# Nanobody substitutions against human obscurin-like protein 1

The target was human obscurin-like protein 1.

Target sequence: GSSMKASSGDQGSPPCFLRRPRPVRVVSGAEAELKCVVLGEPPPVVVWEKGGQQLAASERLSFPADGAEHGLLLTAALPTDAGVYVCRARNAAGEAYAAAAVTVLEPPA

Starting nanobody, numbered sequentially along the chain: EVQLAESGGGLVEPGGSLRLSCAASGRTISDISAGWGRQAPGKQRELVATISRTGRIFYVDSVKGRFTISRDNAKNTVYLQMNSLKPEDTAVYYCNAVIYISDYDSEASWGQGTQVTVSS

Here is the predicted structure of the unmutated complex.
């Protein structure tokens, strides 16, 4: 049969958040960024969701990544951007997610 | 603490141009995010254009290709060049500055506003 080393090495590890995203409170027009650090073997695929829908990049919305660090960046927050964002990490060994709120303060009346 | 003073508003015919200025004091404009909002009669104030500390620029769709935001660090001033003006651009235009308290929190200062009226 297979060696014990080959069997041990095949398992991988499920995604794990070393650092979860934290809530942010920004004024309208400000940059807002949620960041997380996700470990796992193989390295997880990370997506961001809001309202149960996977988010796509746009002029105002991007998903910077550097190694295990993953982010969601709003370059100019609007009141309609407010809400709970979910970071979802997935690999062959499992899935994990974490959530953080973005609060956007409206301009004065 | 930052103080903002807008100027450059006025009455212009459709298709015309105006350049708004926003002089800042109390902080260096290059160290903050700056922008313009506007408020038409009976409507809520809306974002028009922003320029971030890192130079990233955003425009709302209704002004793309017609308005240009810029800043002049030597004069500590933010500008909004408004071309091809339409009646629906009529509003009070406000300069704003965003001060980042931390990675997780921000505050805004707003000027007093300058009226832009586009009418034939």
């Amino acid at each position: 049969g297979s060696s014990m080393k080959a069997s041990s090495g095949d398992q991988g590890s499920p995604p794990c958040f070393l650092r979860r995203p934290r809530p942010v409170r920004v004024v309208s027009g400000a940059e807002a960024e949620l960041k997380c650090v996700v470990l796992g073997e193989p390295p997880p695929v990370v997506v961001w969701e809001k309202g149960g829908q996977q988010l796509a990049a746009s002029e105002r919305l991007s998903f910077p990544a550097d190694g295990a660090e993953h982010g969601l960046l709003l370059t100019a927050a609007l009141p309609t951007d407010a809400g709970v964002y979910v970071c979802r990490a997935r690999n062959a060994a499992g899935e994990a997610y974490a959530a953080a709120a973005v609060t956007v303060l409206e301009p004065p009346a | 603490e930052v103080q903002l003073a807008e100027s450059g508003g006025g009455l212009v015919e459709p298709g015309g141009s105006l350049r708004l200025s926003c002089a800042a004091s109390g902080r260096t404009i290059s160290d903050i995010s700056a922008g313009w909002g506007r408020q038409a009669p009976g409507k809520q104030r809306e974002l028009v254009a922003t320029i971030s500390r890192t130079g990233r620029i955003f425009y709302v769709d209704s002004v793309k290709g017609r308005f240009t935001i810029s800043r002049d660090n030597a004069k500590n001033t933010v500008y909004l060049q408004m071309n091809s003006l339409k009646p629906e651009d009529t509003a009070v235009y406000y300069c704003n500055a965003v001060i980042y308290i931390s990675d997780y929190d921000s505050e805004a200062s707003w000027g007093q506003g300058t009226q832009v009226t586009v009418s034939s």

Every structure and outcome described here was computed, and none was measured.

## Step 1: D105Q

D105Q, in CDR3, was predicted to be advantageous and gave the new baseline. Asp105 had formed a salt bridge with target Arg25, which glutamine only grazed. Meanwhile, binder Arg53 gained a salt bridge with target Glu31. That pairing may have offset the loss, although the contacts did not show why it appeared.

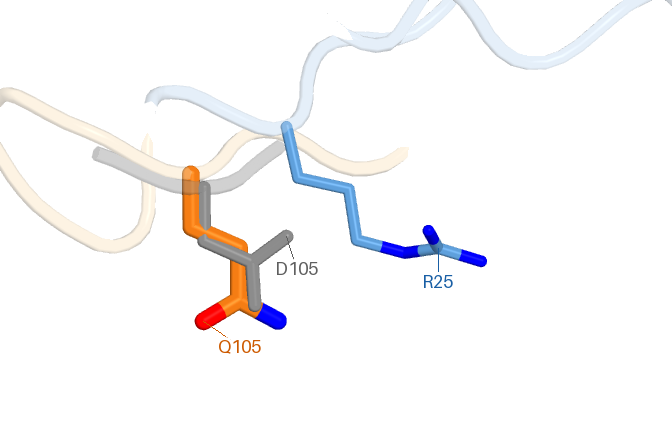
D105Q beside target Arg25, with the old side chain gray, the new one orange and target residues blue. In every panel, a dashed line is a polar contact in that particular model; the description keeps to bonds found in a majority of the models.

## Step 2: Y100F, Y104N, A108W

Together, these CDR3 substitutions were predicted to be severely damaging and were discarded. Tyr100 had packed against target Ala30 and Glu31 and hydrogen-bonded to the Glu31 backbone; phenylalanine, lacking the hydroxyl, hardly reached either. Asn104 kept tyrosine's contacts with target Val24 and the Arg25 backbone but traded Arg22 packing for a hydrogen bond to the Pro23 backbone. Trp108 extended alanine's contact with target Val27 to Ser28 and Pro107. The additions apparently could not compensate for the losses.

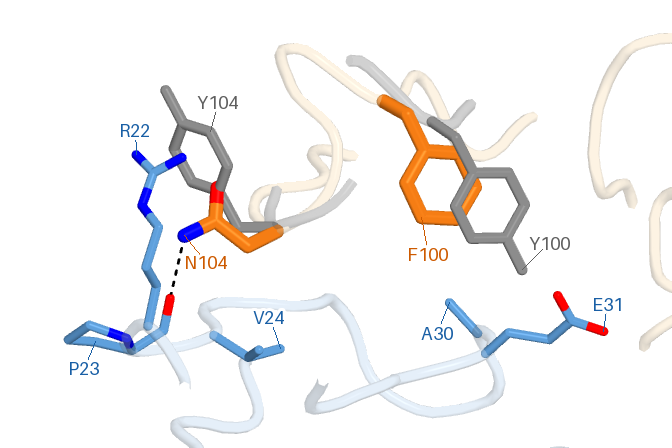
Y104N and Y100F with target Arg22, Pro23, Val24, Ala30 and Glu31.

## Step 3: F58L, Y104A

Pairing F58L in CDR2 with Y104A in CDR3 was far inferior by the score, so the baseline stood. Phe58 had rested against target Arg60, Ala76 and Leu78, and Tyr104 against Arg22 and Val24. The variant could not be placed reliably on the target, perhaps because it lost aromatic surface in two separate patches.

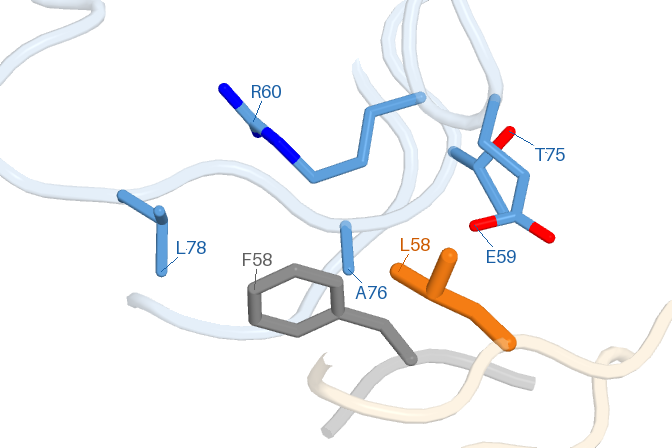
F58L with target Glu59, Arg60, Thr75, Ala76 and Leu78.

## Step 4: R53G, F58L, S106H

This combination in CDR2 and CDR3 was predicted to be very harmful and was dropped. Again, no dependable complex emerged. Glycine could not supply Arg53's salt bridge with target Glu31, and leucine removed the ring at binder position 58. Histidine may have crowded the spot where Ser106 hydrogen-bonded to the backbone of target Arg25 and Val27. The individual effects could not be separated.

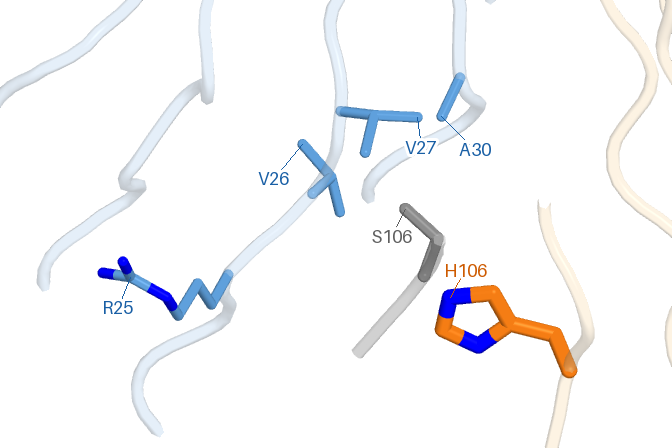
S106H laid onto the baseline pose, with target Arg25, Val26, Val27 and Ala30.

## Step 5: T54R, R56H, F58Y

These CDR2 substitutions were predicted to be helpful and were carried forward. Thr54 had only brushed target Glu31, whereas the long, positively charged Arg54 packed against Glu31 and Leu73 and formed salt bridges with Glu31 and Glu33. His56 preserved arginine's contact with target Thr75, and Tyr58 preserved phenylalanine's packing. Charge pairing with the acidic patch was a plausible explanation, though no substitution was isolated.

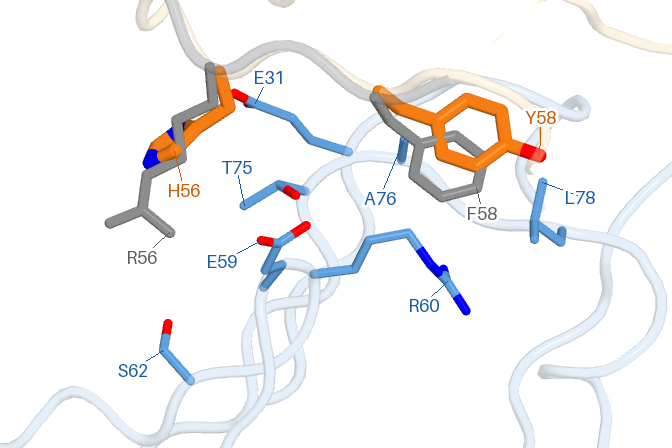
F58Y and R56H with target residues including Arg60, Thr75, Ala76 and Leu78.

## Step 6: R54G, D103I

R54G in CDR2 with D103I in CDR3 was inferior by the score and was not kept. Glycine gave up Arg54's salt bridges and its packing on target Leu73, leaving a faint contact with Glu31. Binder position 103 skimmed target Val24 and Glu33 as either aspartate or isoleucine, so losing the arginine seemed the likelier cause.

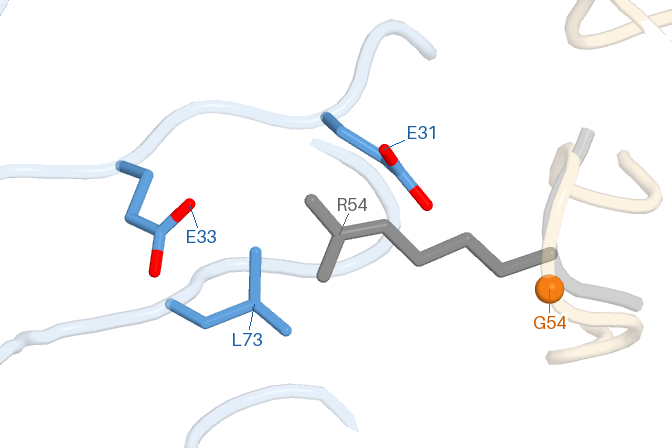
R54G with target Glu31, Glu33 and Leu73.

## Step 7: R53H, Y58M, E107Q

This set was predicted to be damaging, leaving the baseline unchanged. In CDR2, His53 touched target Glu31 without arginine's salt bridge, and Met58 kept Arg60 and Ala76 but lost Leu78. In CDR3, Gln107 stayed as marginal to target Val27 as glutamate had been.

Elsewhere, binder Leu47 gained target Ser28, but binder Arg45 lost Pro108 and binder Ser52 lost its hydrogen bond to Glu31. Weaker charge pairing and reduced packing may both have mattered.

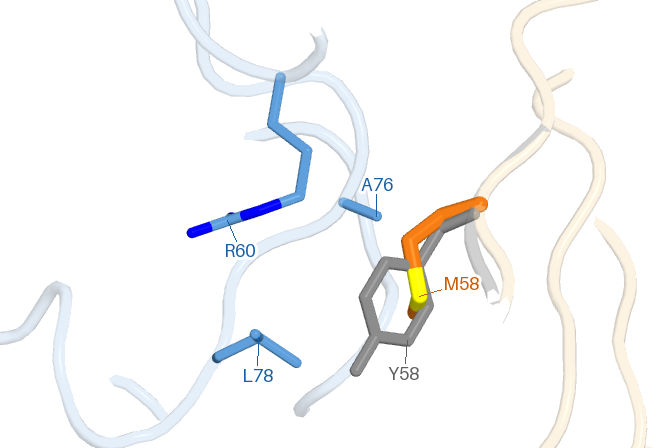
Y58M with target Arg60, Ala76 and Leu78.

## Step 8: V98I, A108S

The design with both CDR3 substitutions was superior by the score and became the baseline. Val98 had packed against target Val27 and Ala30; isoleucine, one carbon larger, also reached Gly29. Ser108 lay against Val27 as alanine had. The longer hydrophobic side chain may have fitted more snugly against the small residues of this target loop.

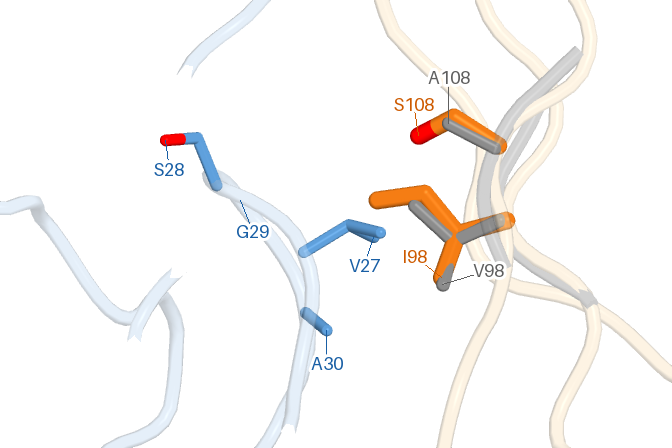
V98I and A108S with target Val27, Ser28, Gly29 and Ala30.

## Step 9: T50Q

On its own, T50Q in CDR2 was predicted to be harmful and was rejected. Glutamine packed against target Gly29 as threonine had, but in the binder framework Arg45 lost target Pro107 and Pro108, and Trp110 lost Pro108. The longer side chain may have nudged the binder away from these prolines.

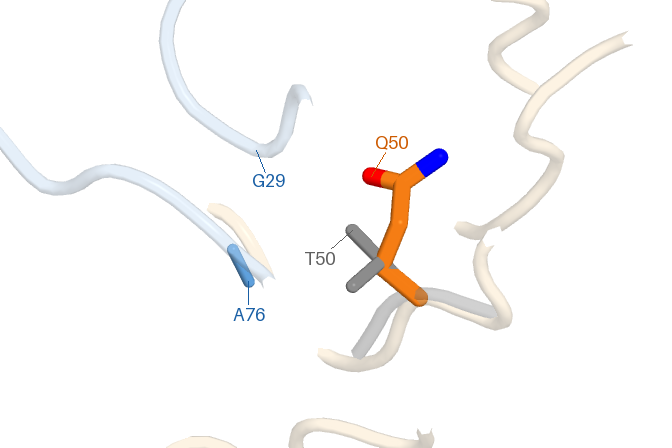
T50Q with target Gly29 and Ala76.

## Step 10: I57L, Y100R

I57L in CDR2 and Y100R in CDR3 were jointly predicted to be damaging and were set aside. Neither isoleucine nor leucine at binder position 57 touched the target consistently. Arg100 lost tyrosine's packing and hydrogen bond without making a lasting contact of its own, and binder Arg54 lost target Leu73. Positive charge near target Glu31 seemed a poor replacement for the tyrosine ring and hydroxyl.

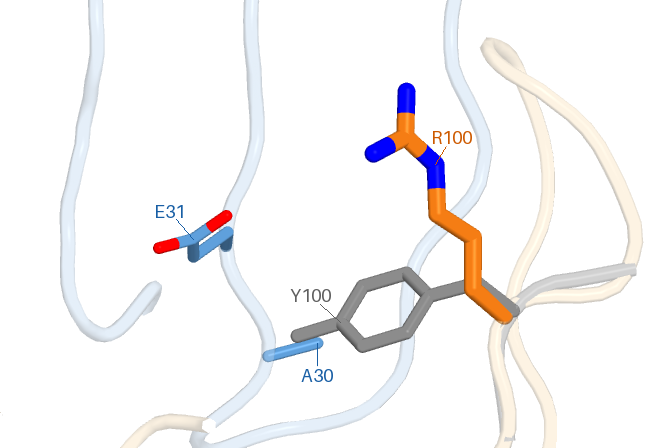
Y100R with target Ala30 and Glu31.

## Step 11: I98V, Q105D

Restoring these two original CDR3 residues was inferior by the score, so Ile98 and Gln105 stayed. Valine lost the contact with target Gly29, while aspartate recovered the salt bridge with target Arg25. As in step 1, that bridge accompanied the less favored design, possibly because an exposed ion pair gains little over contact with water.

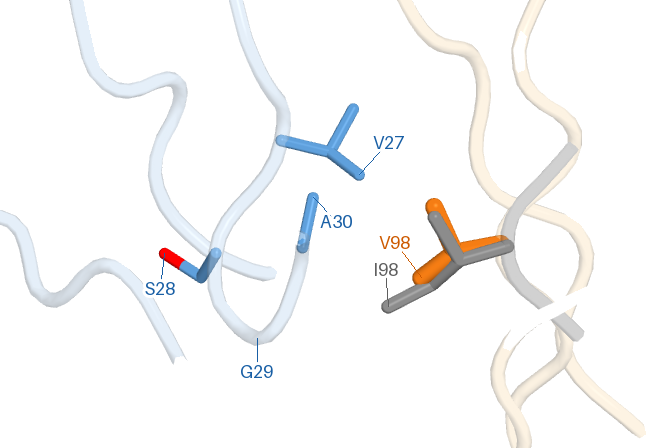
I98V with target Val27, Ser28, Gly29 and Ala30.

## Step 12: Y58P

Y58P alone was predicted to be highly damaging and was discarded. In this CDR2 position, proline still touched target Arg60 and Ala76 but fell short of Leu78. Besides offering less surface than tyrosine, it restricts the backbone and lacks an amide hydrogen, which may have distorted the binder's strand.

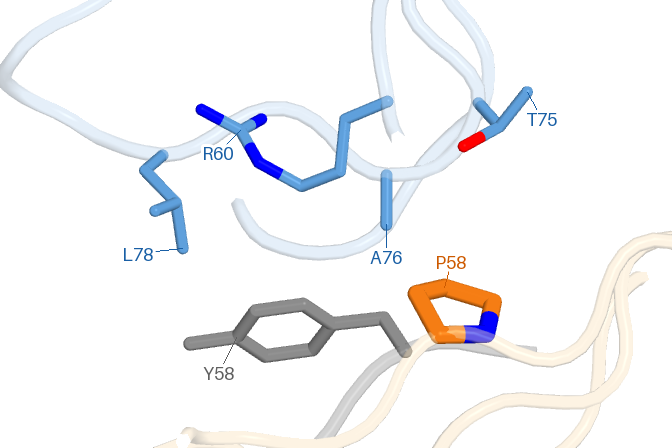
Y58P with target Arg60, Thr75, Ala76 and Leu78.

## Step 13: S52R, S108T

S52R in CDR2 with S108T in CDR3 was far inferior by the score, and the baseline held. Arg52 replaced serine's hydrogen bond to target Glu31 with a salt bridge and also reached Thr75. However, binder Arg53 lost its bridge to Glu31, Arg54 stopped packing against it, and Arg45 lost target Pro108. Thr108 kept serine's contact with Val27. A third arginine probably crowded its neighbors around the same glutamate.

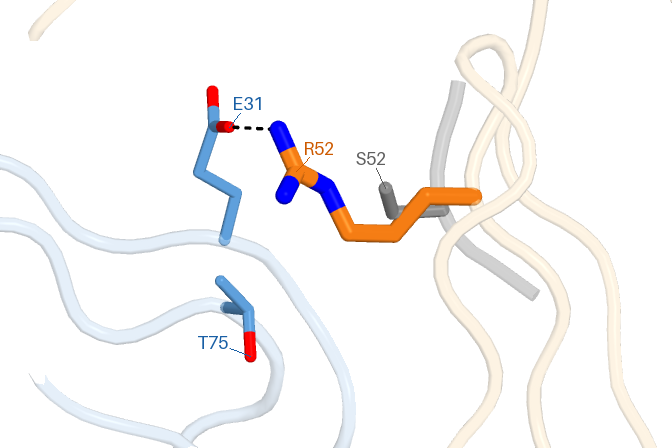
S52R with target Glu31 and Thr75.

## Step 14: R54N, H56R, Q105D

These substitutions in CDR2 and CDR3 were predicted to be harmful and were not adopted. Short, neutral Asn54 scarcely met target Glu31 and lost arginine's contacts with Glu33 and Leu73. Arg56 packed against target Thr75 like histidine, and Asp105 again paired with Arg25. Alongside steps 5 and 6, this suggested that binder position 54 benefited from length and positive charge.

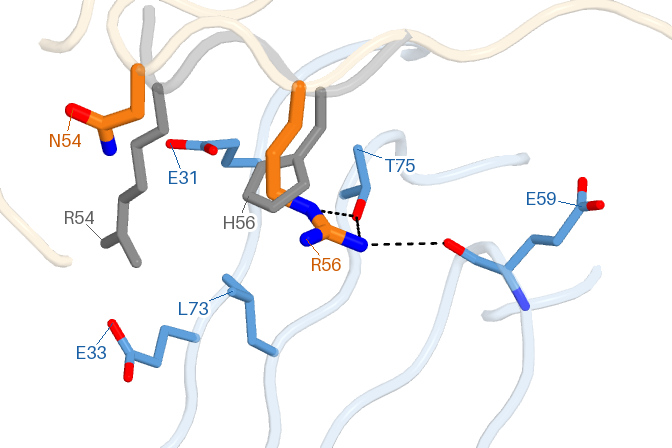
H56R and R54N with target Glu31, Glu33, Glu59, Leu73 and Thr75.

## Step 15: Y100F, S108R

This CDR3 pair was inferior by the score and was dropped. Phe100 still packed against target Glu31 but lost Ala30 and the backbone hydrogen bond. Arg108 retained target Val27 and added hydrogen bonds to the Ser28 side chain and backbone. Yet binder Arg45 lost both target prolines, and Arg53 lost its salt bridge. As in step 2, extra contacts from a large residue at 108 did not rescue a design carrying Phe100.

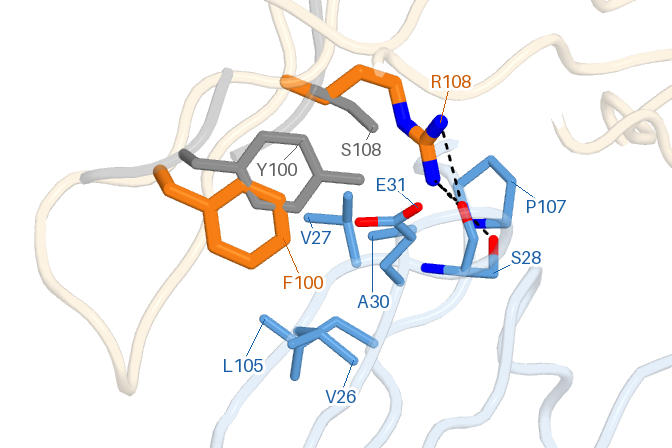
S108R and Y100F with target residues including Val27, Ser28, Ala30 and Glu31.

## Step 16: T50G, S106R

T50G in CDR2 with S106R in CDR3 was predicted to be strongly harmful, and the baseline remained. The binder's placement became uncertain. Glycine removed the side chain that had rested on target Gly29, while arginine put bulk and positive charge beside target Arg25, where Ser106 had bonded to the backbone. Either could have disrupted the fit.

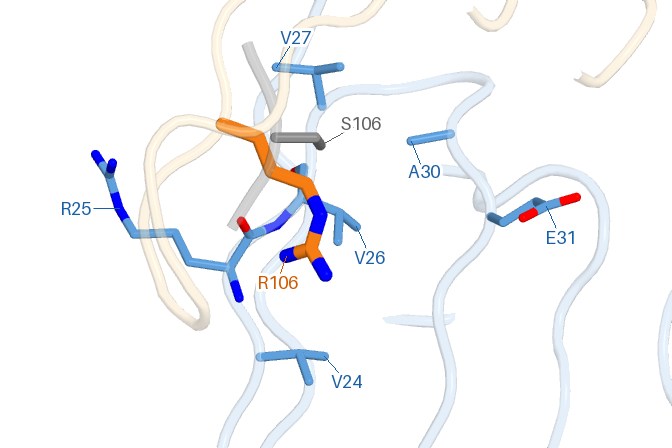
S106R laid onto the baseline pose, with target residues including Arg25, Val26 and Val27.

## Step 17: Y100I

The single CDR3 substitution Y100I was predicted to be severely damaging and was rejected. Isoleucine made no persistent target contact, and binder Arg53 lost its salt bridge with target Glu31. This isolated the importance of Tyr100, whose reach, ring and hydroxyl apparently suited Ala30 and Glu31 better than hydrophobicity alone.

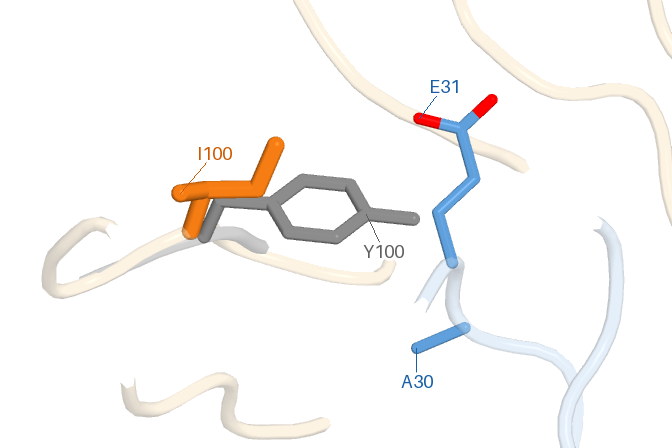
Y100I with target Ala30 and Glu31.

## The resulting design

The best design came from step 8 and carried T54R, R56H, F58Y, V98I, D105Q and A108S. It was far superior to the start by the score, with a confidently predicted interface.

Final sequence: EVQLAESGGGLVEPGGSLRLSCAASGRTISDISAGWGRQAPGKQRELVATISRRGHIYYVDSVKGRFTISRDNAKNTVYLQMNSLKPEDTAVYYCNAIIYISDYQSESSWGQGTQVTVSS

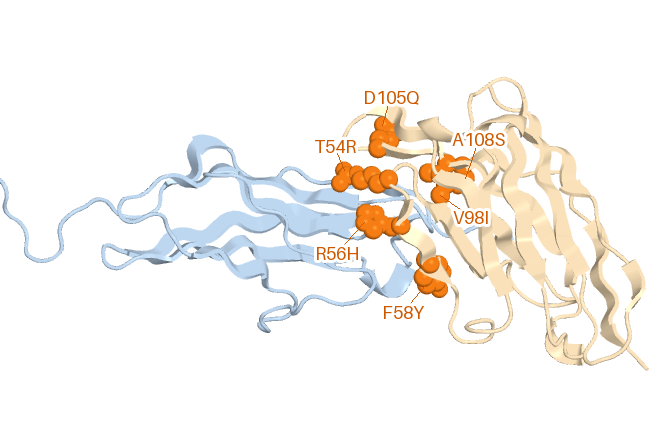
The final complex, with the target pale blue, the binder pale orange and side chains that differ from the start as orange spheres.

## What this target wants from a binder

In CDR3, the predictions favored Tyr100 against target Ala30 and Glu31, and hydrophobic Ile98 over Val27, Gly29 and Ala30. Binder Tyr104 and small Ser106 paired with the target backbone around Arg25, with neutral Gln105 between them and another small residue at 108.

In CDR2, they favored Arg53 and Arg54 at the target's Glu31–Glu33 patch, compact Ser52 and Thr50 nearby, and an aromatic residue at 58 spanning Arg60, Ala76 and Leu78. From the framework, Arg45 and Trp110 covered target Pro107 and Pro108, Leu47 met Gly29, and Lys64 paired with Glu59.

The predictions disfavored replacing Tyr100, lengthening Thr50 to glutamine, and proline at 58. With less certainty, since these changes came in combinations, they also disfavored removing either arginine at 53 or 54, bulk at 52, 106 or 108, and aspartate at 105.